The target is a DUF5318 domain-containing protein from Actinomycetota, with the sequence: MDYRLLREATLAGVRAGRIPRSDACDAHPELLRAARSYSEKTAEPCPLCGEGLLALVRYVFGPRLPPSGRCVATTGDWERIRRRKGDFTCYVVEVCPDCSWNHLRSRFGVAGCG

The starting binder is a nanobody (VHH), with the sequence: EVQLVESGGGVVQPGGSLRLSCAASGFTLKYYANYWYRQAAGIERELIASINFLGMTNYVDSVKGRFTISRDNSENTMYLQMNSLRAEDTGLYYCAAAKITDSDPVEIDYWGQGTLVTVSS

Computed backbone of the complex, before any changes:
Amino acid sequence: MDYRLLREATLAGVRAGRIPRSDACDAHPELLRAARSYSEKTAEPCPLCGEGLLALVRYVFGPRLPPSGRCVATTGDWERIRRRKGDFTCYVVEVCPDCSWNHLRSRFGVAGCG
Amino acid sequence: EVQLVESGGGVVQPGGSLRLSCAASGFTLKYYANYWYRQAAGIERELIASINFLGMTNYVDSVKGRFTISRDNSENTMYLQMNSLRAEDTGLYYCAAAKITDSDPVEIDYWGQGTLVTVSS
Repeated sequence: MDYRLLREATLAGVRAGRIPRSDACDAHPELLRAARSYSEKTAEPCPLCGEGLLALVRYVFGPRLPPSGRCVATTGDWERIRRRKGDFTCYVVEVCPDCSWNHLRSRFGVAGCG
Repeated sequence: EVQLVESGGGVVQPGGSLRLSCAASGFTLKYYANYWYRQAAGIERELIASINFLGMTNYVDSVKGRFTISRDNSENTMYLQMNSLRAEDTGLYYCAAAKITDSDPVEIDYWGQGTLVTVSS
């Protein structure tokens, strides 16, 4: 699942003043910590502040994981989860560590092979 | 003073719908993981739905496709839309919040007092 249309609608709302900037730049402290530490860095500038580069953070749902999701800091940690038996769902979140912009980017399922 | 107050319970026919609300005061709901639990007579309270700080949702198999959890951050309120209700859905419904978002088992910090849902013909 791709959140591009919803992301662009949110950005348009912020730029038009329909959505307060503080409502879009409200990344949870846990998310900011992951984004600053070991998460995948991109070369994409933040769509709101233009100063920071976006980081990607993964949250995973599935068997033997917390019901609110497991924050997965690295691609290696994600690969270990994918080897587990069961079906998993991964959400990818973009985060600006400078202004706290955050938005869902994608969601996909992965069948594990044990 | 921290409170979670459920509302919207009642009596409904099988196949019907109800919308439960959970209003939070004294803390900001979106900085917590938010949950709905239910308790039928003679069994332990069970987790049925969750929504985290990013709006990521999860459901137990018995309610998937019928129930929808949501949150309105501007109202500091969480909801449970229950469709296609069955007799097995009868029970006391609790909202809950947990500060630690990735613990297993879940360590609930705040509970509501519950709202009763009765599904009968």

Residues are numbered sequentially along each chain, not by an antibody scheme. The site on the target combines a hydrophobic strand surface (Tyr59, Phe61, Tyr91, Val93, Leu104), a largely polar stretch (Asp26, His28, Glu30) adjoining Leu31, and a loop bearing Pro67 and Ser68. The starting binder covers the strands with CDR2, reaches the polar stretch mainly through CDR1 and CDR3, and meets the loop with all three. All structures and binding effects described here are computed estimates, untested by experiment.

In the first round, for the Y35R/F53R/L54F/D102K variant, predicted binding deteriorates sharply. D102K removes a negative charge near target Glu30, but the arginines replace aromatic rings that lie against target Pro67, His28 and Tyr59. The variant cannot be placed reliably, perhaps because lost packing outweighs any electrostatic relief.

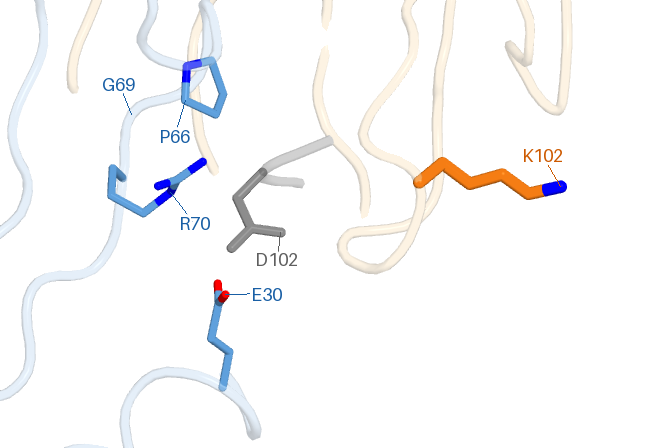
D102K laid onto the earlier pose near target Glu30, Pro66 and Arg70, with the old side chain gray, the new one orange and target residues blue. Each close-up shows one of several predicted models, with close polar atoms joined by dashes; the description keeps to bonds found in a majority of the models.

Consider next N52S/M56E/N58K, which is expected to weaken binding greatly. Binder Met56 originally rests among target Tyr59, Phe61, Tyr91 and Leu104, while the two asparagines hydrogen-bond to the target loop's backbone. No dependable arrangement emerges. Burying glutamate in that hydrophobic patch is a plausible cost, although it is not tested alone.

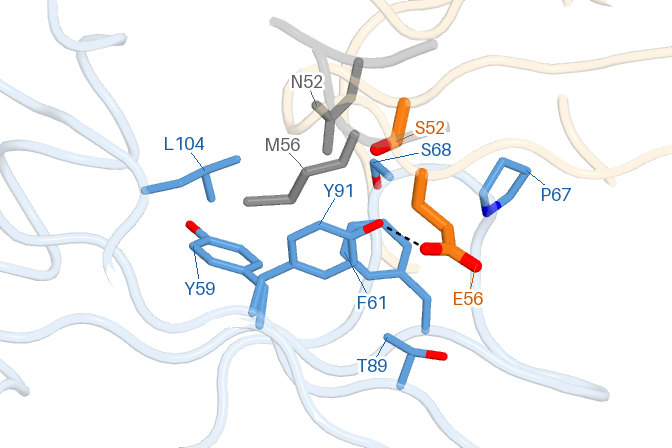
M56E and N52S with target Tyr59, Phe61, Ser68 and Tyr91.

With Y35W/T101P installed, the design is predicted to be a far inferior binder, and its placement is uncertain. Both edits remove hydroxyl groups, from residues that hydrogen-bond to target Ser68 and Glu30 respectively. Proline may also distort CDR3.

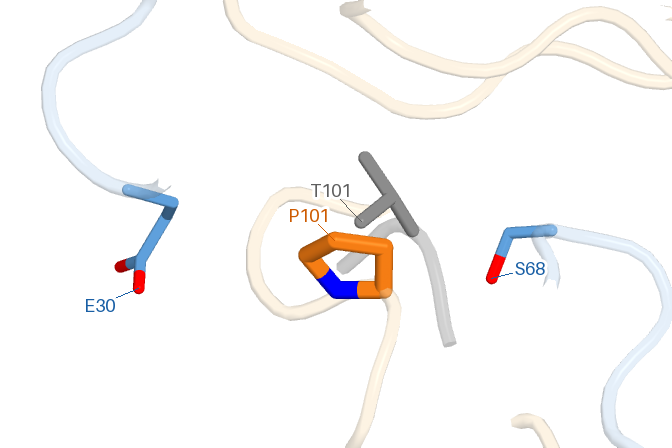
T101P beside target Glu30 and Ser68.

For the T101S/S103K variant, modelled binding falls steeply. Serine could in principle preserve the bond from binder Thr101 to target Glu30, and binder Ser103 only grazes the target loop. With no trustworthy structure of the variant, the contacts leave this loss unexplained.

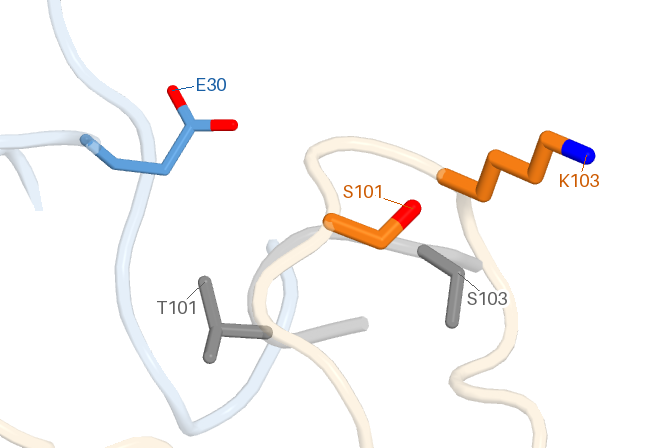
T101S and S103K with target Glu30.

Consider A33Y/M56Y, which makes computed binding much worse. Tyrosines replace a small residue at the edge of target Ser68 and a flexible one fitted among the target's aromatic rings. Crowding at either position could explain why no clear binding mode is found.

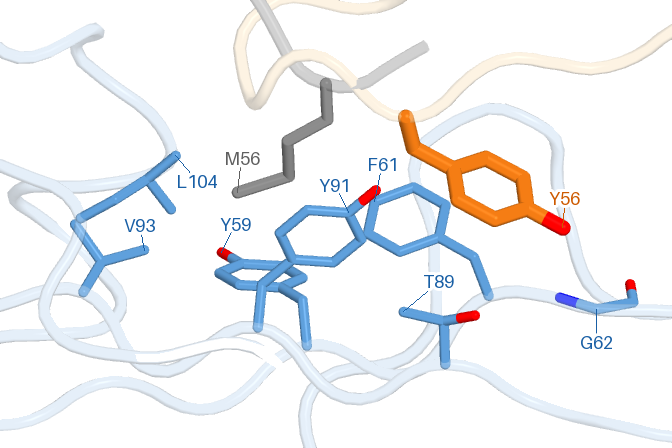
M56Y among target Tyr59, Phe61, Tyr91 and Val93.

With N52S/T101S installed, the nanobody is expected to bind far more weakly and has no well-defined position. The shorter residue at binder position 52 may fail to reach target Ser68, while position 101 loses a methyl group that could help orient its hydroxyl toward target Glu30.

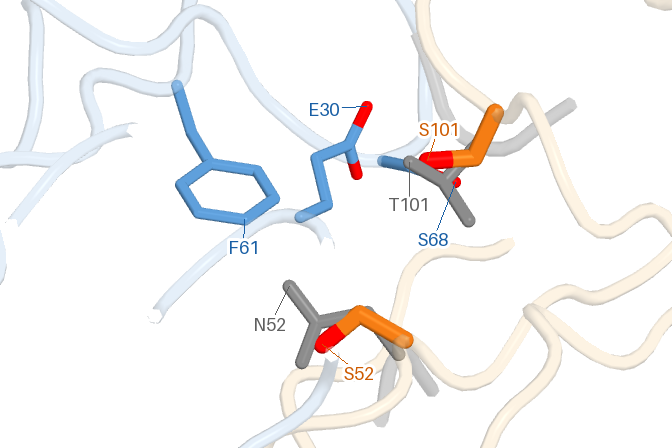
T101S and N52S with target Glu30, Phe61 and Ser68.

For the N52S/T101S/V106I variant, predicted binding is again far below that of the starting design. Enlarging binder Val106, which leans on target Pro67, does not offset the paired serines or restore a credible complex.

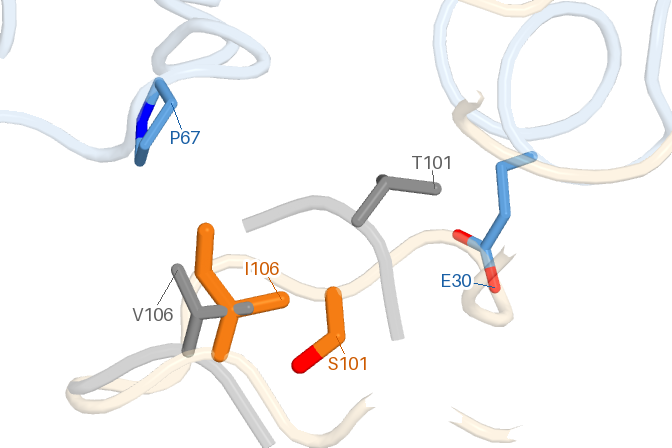
T101S and V106I with target Glu30 and Pro67.

Consider A33N/D104M, which is predicted to improve binding. Binder Asn33 contacts and hydrogen-bonds to target Ser68, which alanine scarcely reaches, and binder Met104 lies along target Arg64, Leu65 and Pro66, which aspartate only brushes. Elsewhere, binder Ile100 meets target His28, and binder Asp102 leaves target Glu30 for target Arg70. These gains apparently outweigh the hydrogen bonds lost by binder Tyr35 and Asn58. Both edits are carried forward in the best design so far.

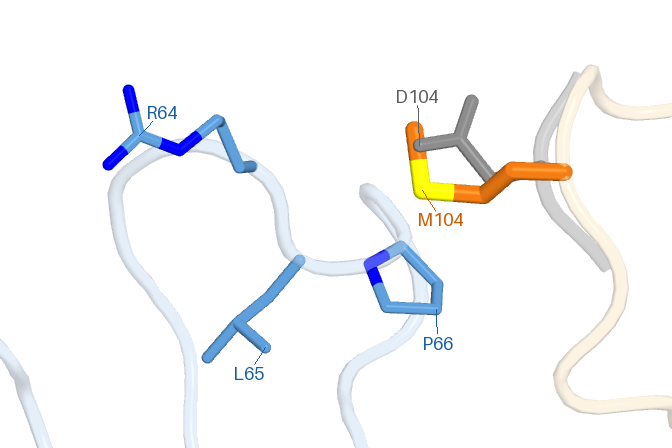
D104M alongside target Arg64, Leu65 and Pro66.

With N52F/T101S/D102S/M104D installed in that design, the model indicates an inferior binder, seated somewhat differently. Binder Phe52 reaches target Phe61, and binder Ser102 hydrogen-bonds to target Glu30. However, binder positions 33 and 52 lose their bonds to target Ser68, and the methionine's contacts disappear. The exchange seems unfavorable overall, and the edits are dropped.

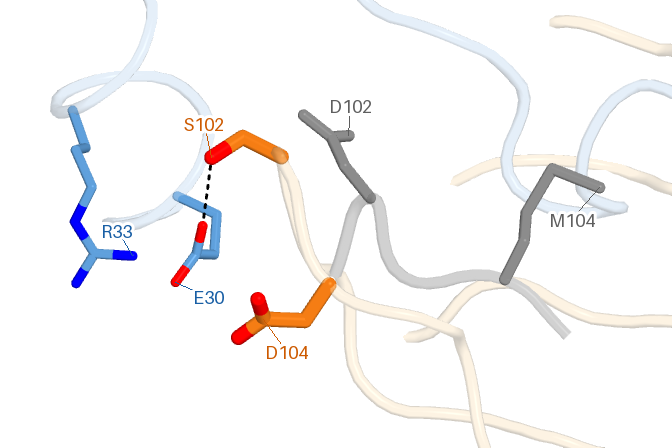
D102S and M104D with target Glu30 and Arg33, the old binder laid onto the new pose.

For the K30S/Y31L/Y35R/D102G variant, binding is expected to deteriorate severely. The edits remove the lysine that forms a salt bridge with target Asp26, the ring against target His28 and the side chain touching target Arg70. No reliable complex remains from which to apportion the damage.

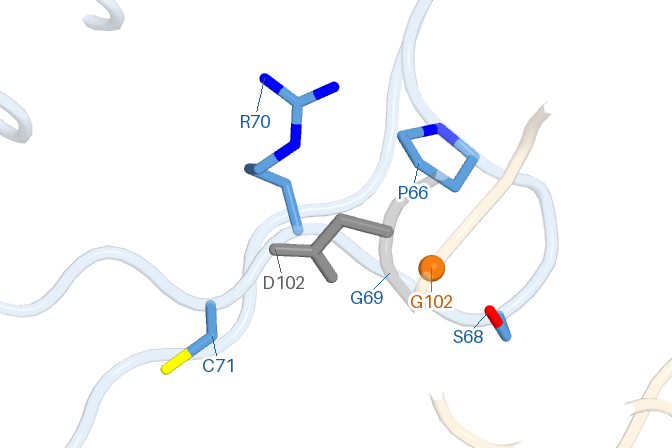
D102G laid onto the earlier pose, near target Pro66, Ser68 and Arg70.

Consider N33F/S50W/F53Y, which greatly worsens modelled binding and leaves the orientation unresolved. Binder Asn33 and Ser50 hydrogen-bond to target Ser68 and the backbone of target Pro67, respectively. Large rings may not fit so close to this loop, and the hydroxyl added at binder position 53 may lack a partner.

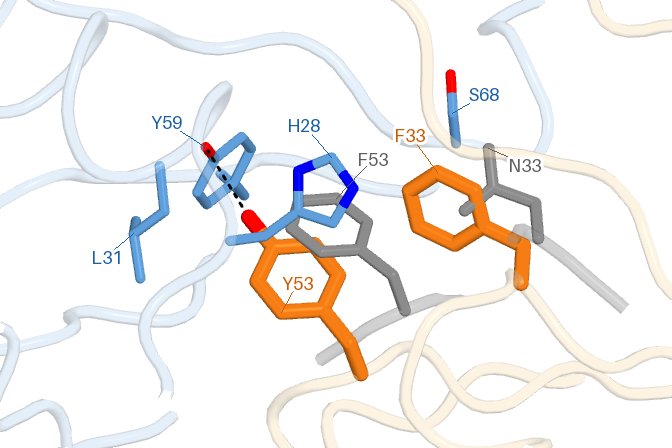
F53Y and N33F with target His28, Leu31, Tyr59 and Ser68.

With M56V/M104F installed, the prediction is a much poorer binder with no settled position. Valine may be too short to span target Tyr59, Phe61 and Tyr91, while phenylalanine may follow the target's Arg64 to Pro66 segment less readily than flexible methionine.

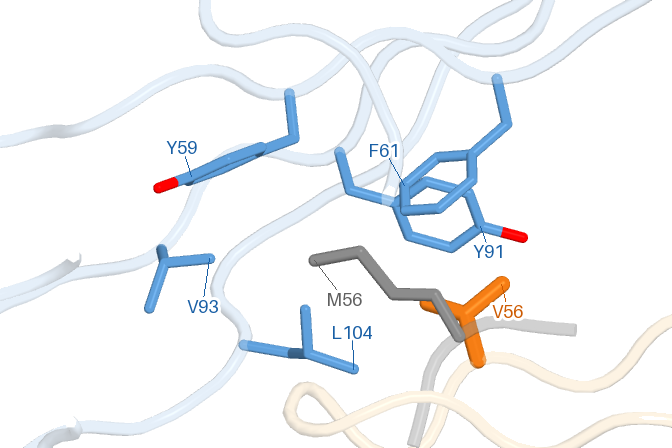
M56V facing target Tyr59, Phe61 and Tyr91.

For the S50F/F53T/D102M variant, computed binding drops heavily. S50F removes the hydroxyl bonded to the backbone of target Pro67, and F53T removes the ring lying against target His28 and Tyr59. Either could account for the lack of a convincing complex, though the edit beside target Arg70 may contribute.

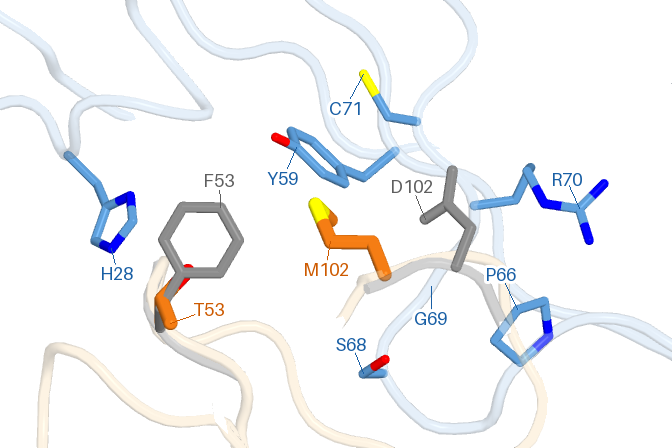
D102M and F53T laid onto the earlier pose, with target His28, Tyr59 and Arg70.

Consider N52I/L54A/I100D/M104D, which is expected to strengthen binding. Binder Ile52 gives up the hydrogen bond to target Ser68 but stays against that residue and adds target Phe61. Binder Ala54 touches target Leu104, whereas leucine reached target Leu31 and Tyr59. Neither new aspartate holds a steady contact, and binder Asn33 releases target Ser68, but binder Lys30 gains a salt bridge to target Asp23. Hydrophobic contact at position 52 may help, yet phenylalanine there also reached target Phe61 in a poorer variant, so shape or the accompanying edits probably matter. This becomes the best design so far.

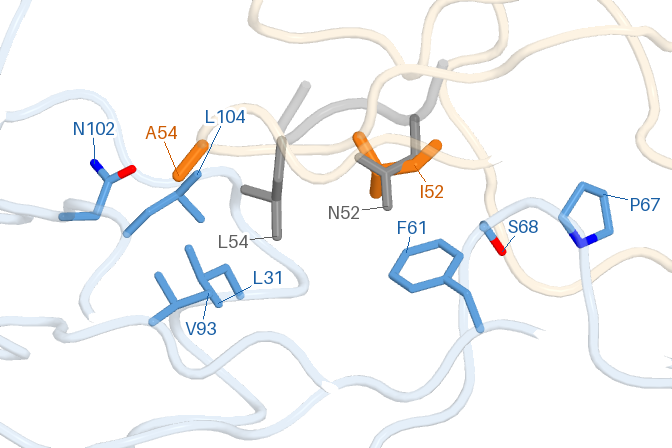
N52I and L54A with target Leu31, Phe61, Ser68 and Leu104.

With I52L/G55V installed, this design is predicted to become a far weaker binder and can no longer be positioned with confidence. Leucine branches differently from the isoleucine set against target Phe61 and Ser68. Valine adds bulk near target Leu104 and may strain a CDR2 conformation that glycine permits.

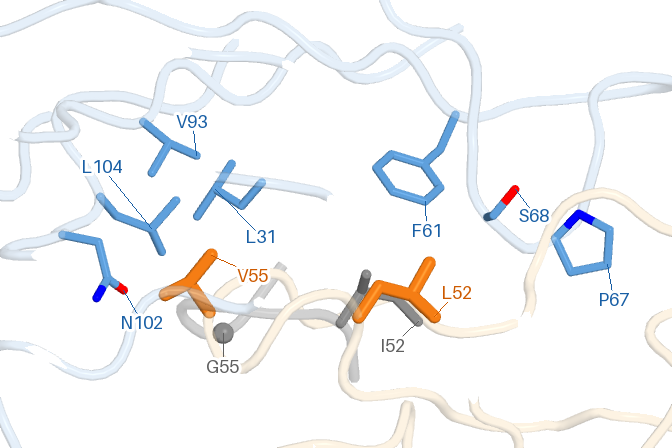
I52L and G55V with target Phe61, Ser68 and Leu104.

For the Y31K/N33L/T57I variant, predicted binding improves. Binder Leu33 now rests against target His28, and although position 31 loses its backbone hydrogen bond to that histidine, binder Lys99 gains one. Binder Ile57 keeps the backbone bond to target Tyr91 without threonine's side-chain bond. Binder Ala54 shifts to target Val93, and the salt bridge to target Asp23 is lost. Better enclosure of the histidine may explain the gain, and all three edits pass into the best design so far.

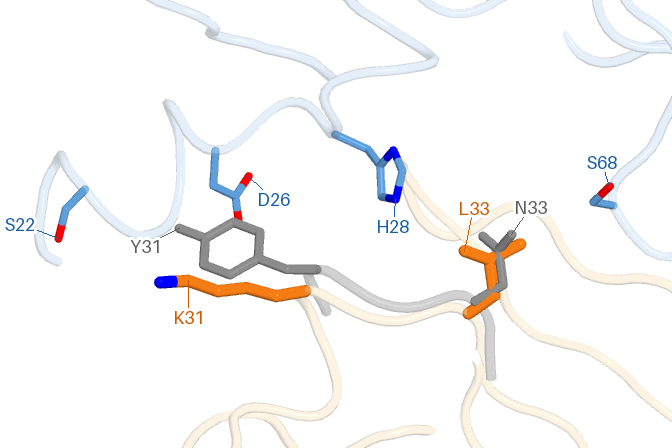
Y31K and N33L with target Asp26, His28 and Ser68.

Consider M56W/N58V/T101R, which is computed to impair binding severely, leaving no dependable fit. Tryptophan may overfill the methionine's place on the target strands, and valine alters the contact with target Phe61. Arginine might seem suited to target Glu30, but binder Thr101 already holds that residue through side-chain and backbone hydrogen bonds, which a much longer residue could disrupt.

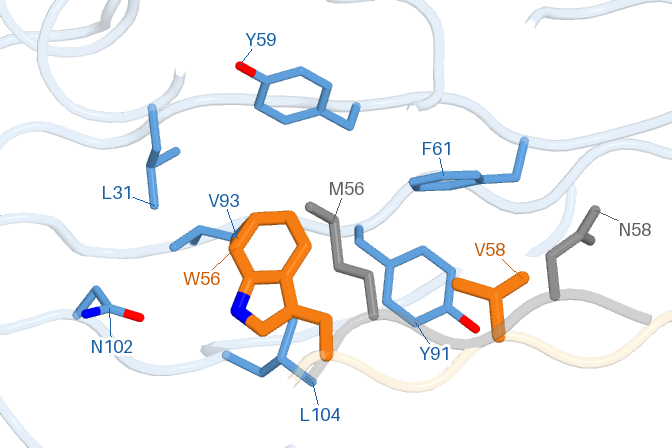
M56W and N58V with target Tyr59, Phe61, Tyr91 and Val93.

With I57V/N58L installed, the design is expected to be a much inferior binder. The backbone bond to target Tyr91 persists, and binder Leu58 touches target Pro67 as well as Phe61. Binder Phe53 loses target Leu31, while binder Ala54 moves from target Val93 to target His103 and Leu104. These modest rearrangements do not explain so large a decline.

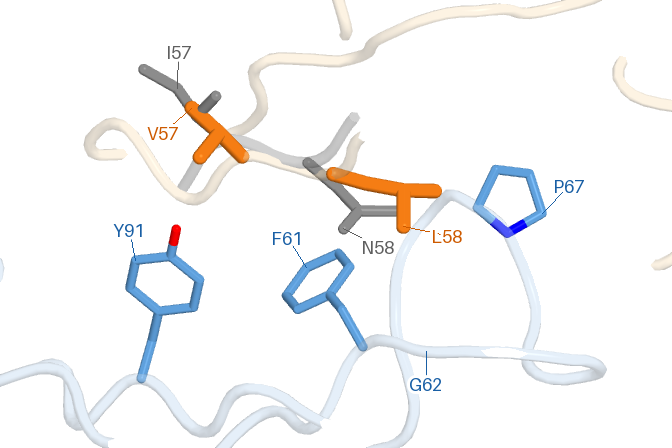
N58L and I57V with target Phe61, Pro67 and Tyr91.

The best design overall therefore comes from the Y31K/N33L/T57I round. Relative to the start it carries Y31K/A33L/N52I/L54A/T57I/I100D, with position 104 back at aspartate. It is predicted to bind far better, through a confidently modelled interface, and its sequence is: EVQLVESGGGVVQPGGSLRLSCAASGFTLKKYLNYWYRQAAGIERELIASIIFAGMINYVDSVKGRFTISRDNSENTMYLQMNSLRAEDTGLYYCAAAKDTDSDPVEIDYWGQGTLVTVSS

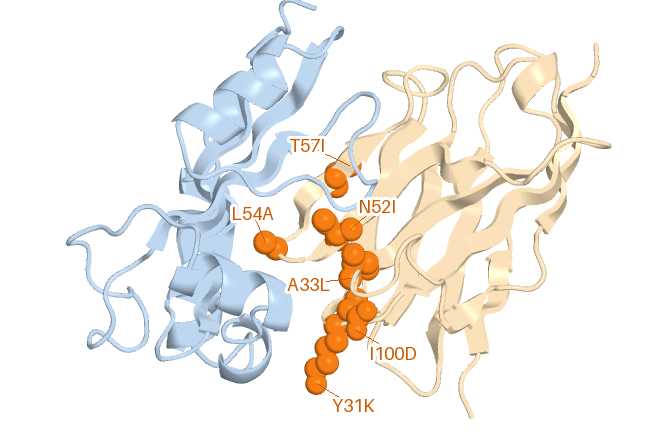
The whole final complex, with the target pale blue, the binder pale orange and side chains that differ from the start as orange spheres.

Against this target, the predictions favor a closely fitted hydrophobic CDR2. Binder Ile52 lies against target Phe61 and Ser68, binder Phe53 spans target His28, Glu30, Leu31 and Tyr59, and flexible binder Met56 covers the aromatic strand surface. Alanine suffices at binder position 54, position 57 bonds to target Tyr91 through its backbone, and asparagine at 58 flanks target Phe61. Around this core, they favor lysine at binder position 30 for target Asp26, leucine at 33 for target His28 and threonine at 101 for target Glu30, with framework Leu47 against target Pro67. Binder Asp100 and Asp102 are tolerated near target Glu30 despite their like charge.

The predictions disfavor variants that replace binder Phe53, Met56 or Thr101, even conservatively, and those that put large rings at position 50, serine at 52, or arginine or tryptophan at 35. Because every round combines edits, these preferences are inferences from sets of changes rather than established effects of single residues.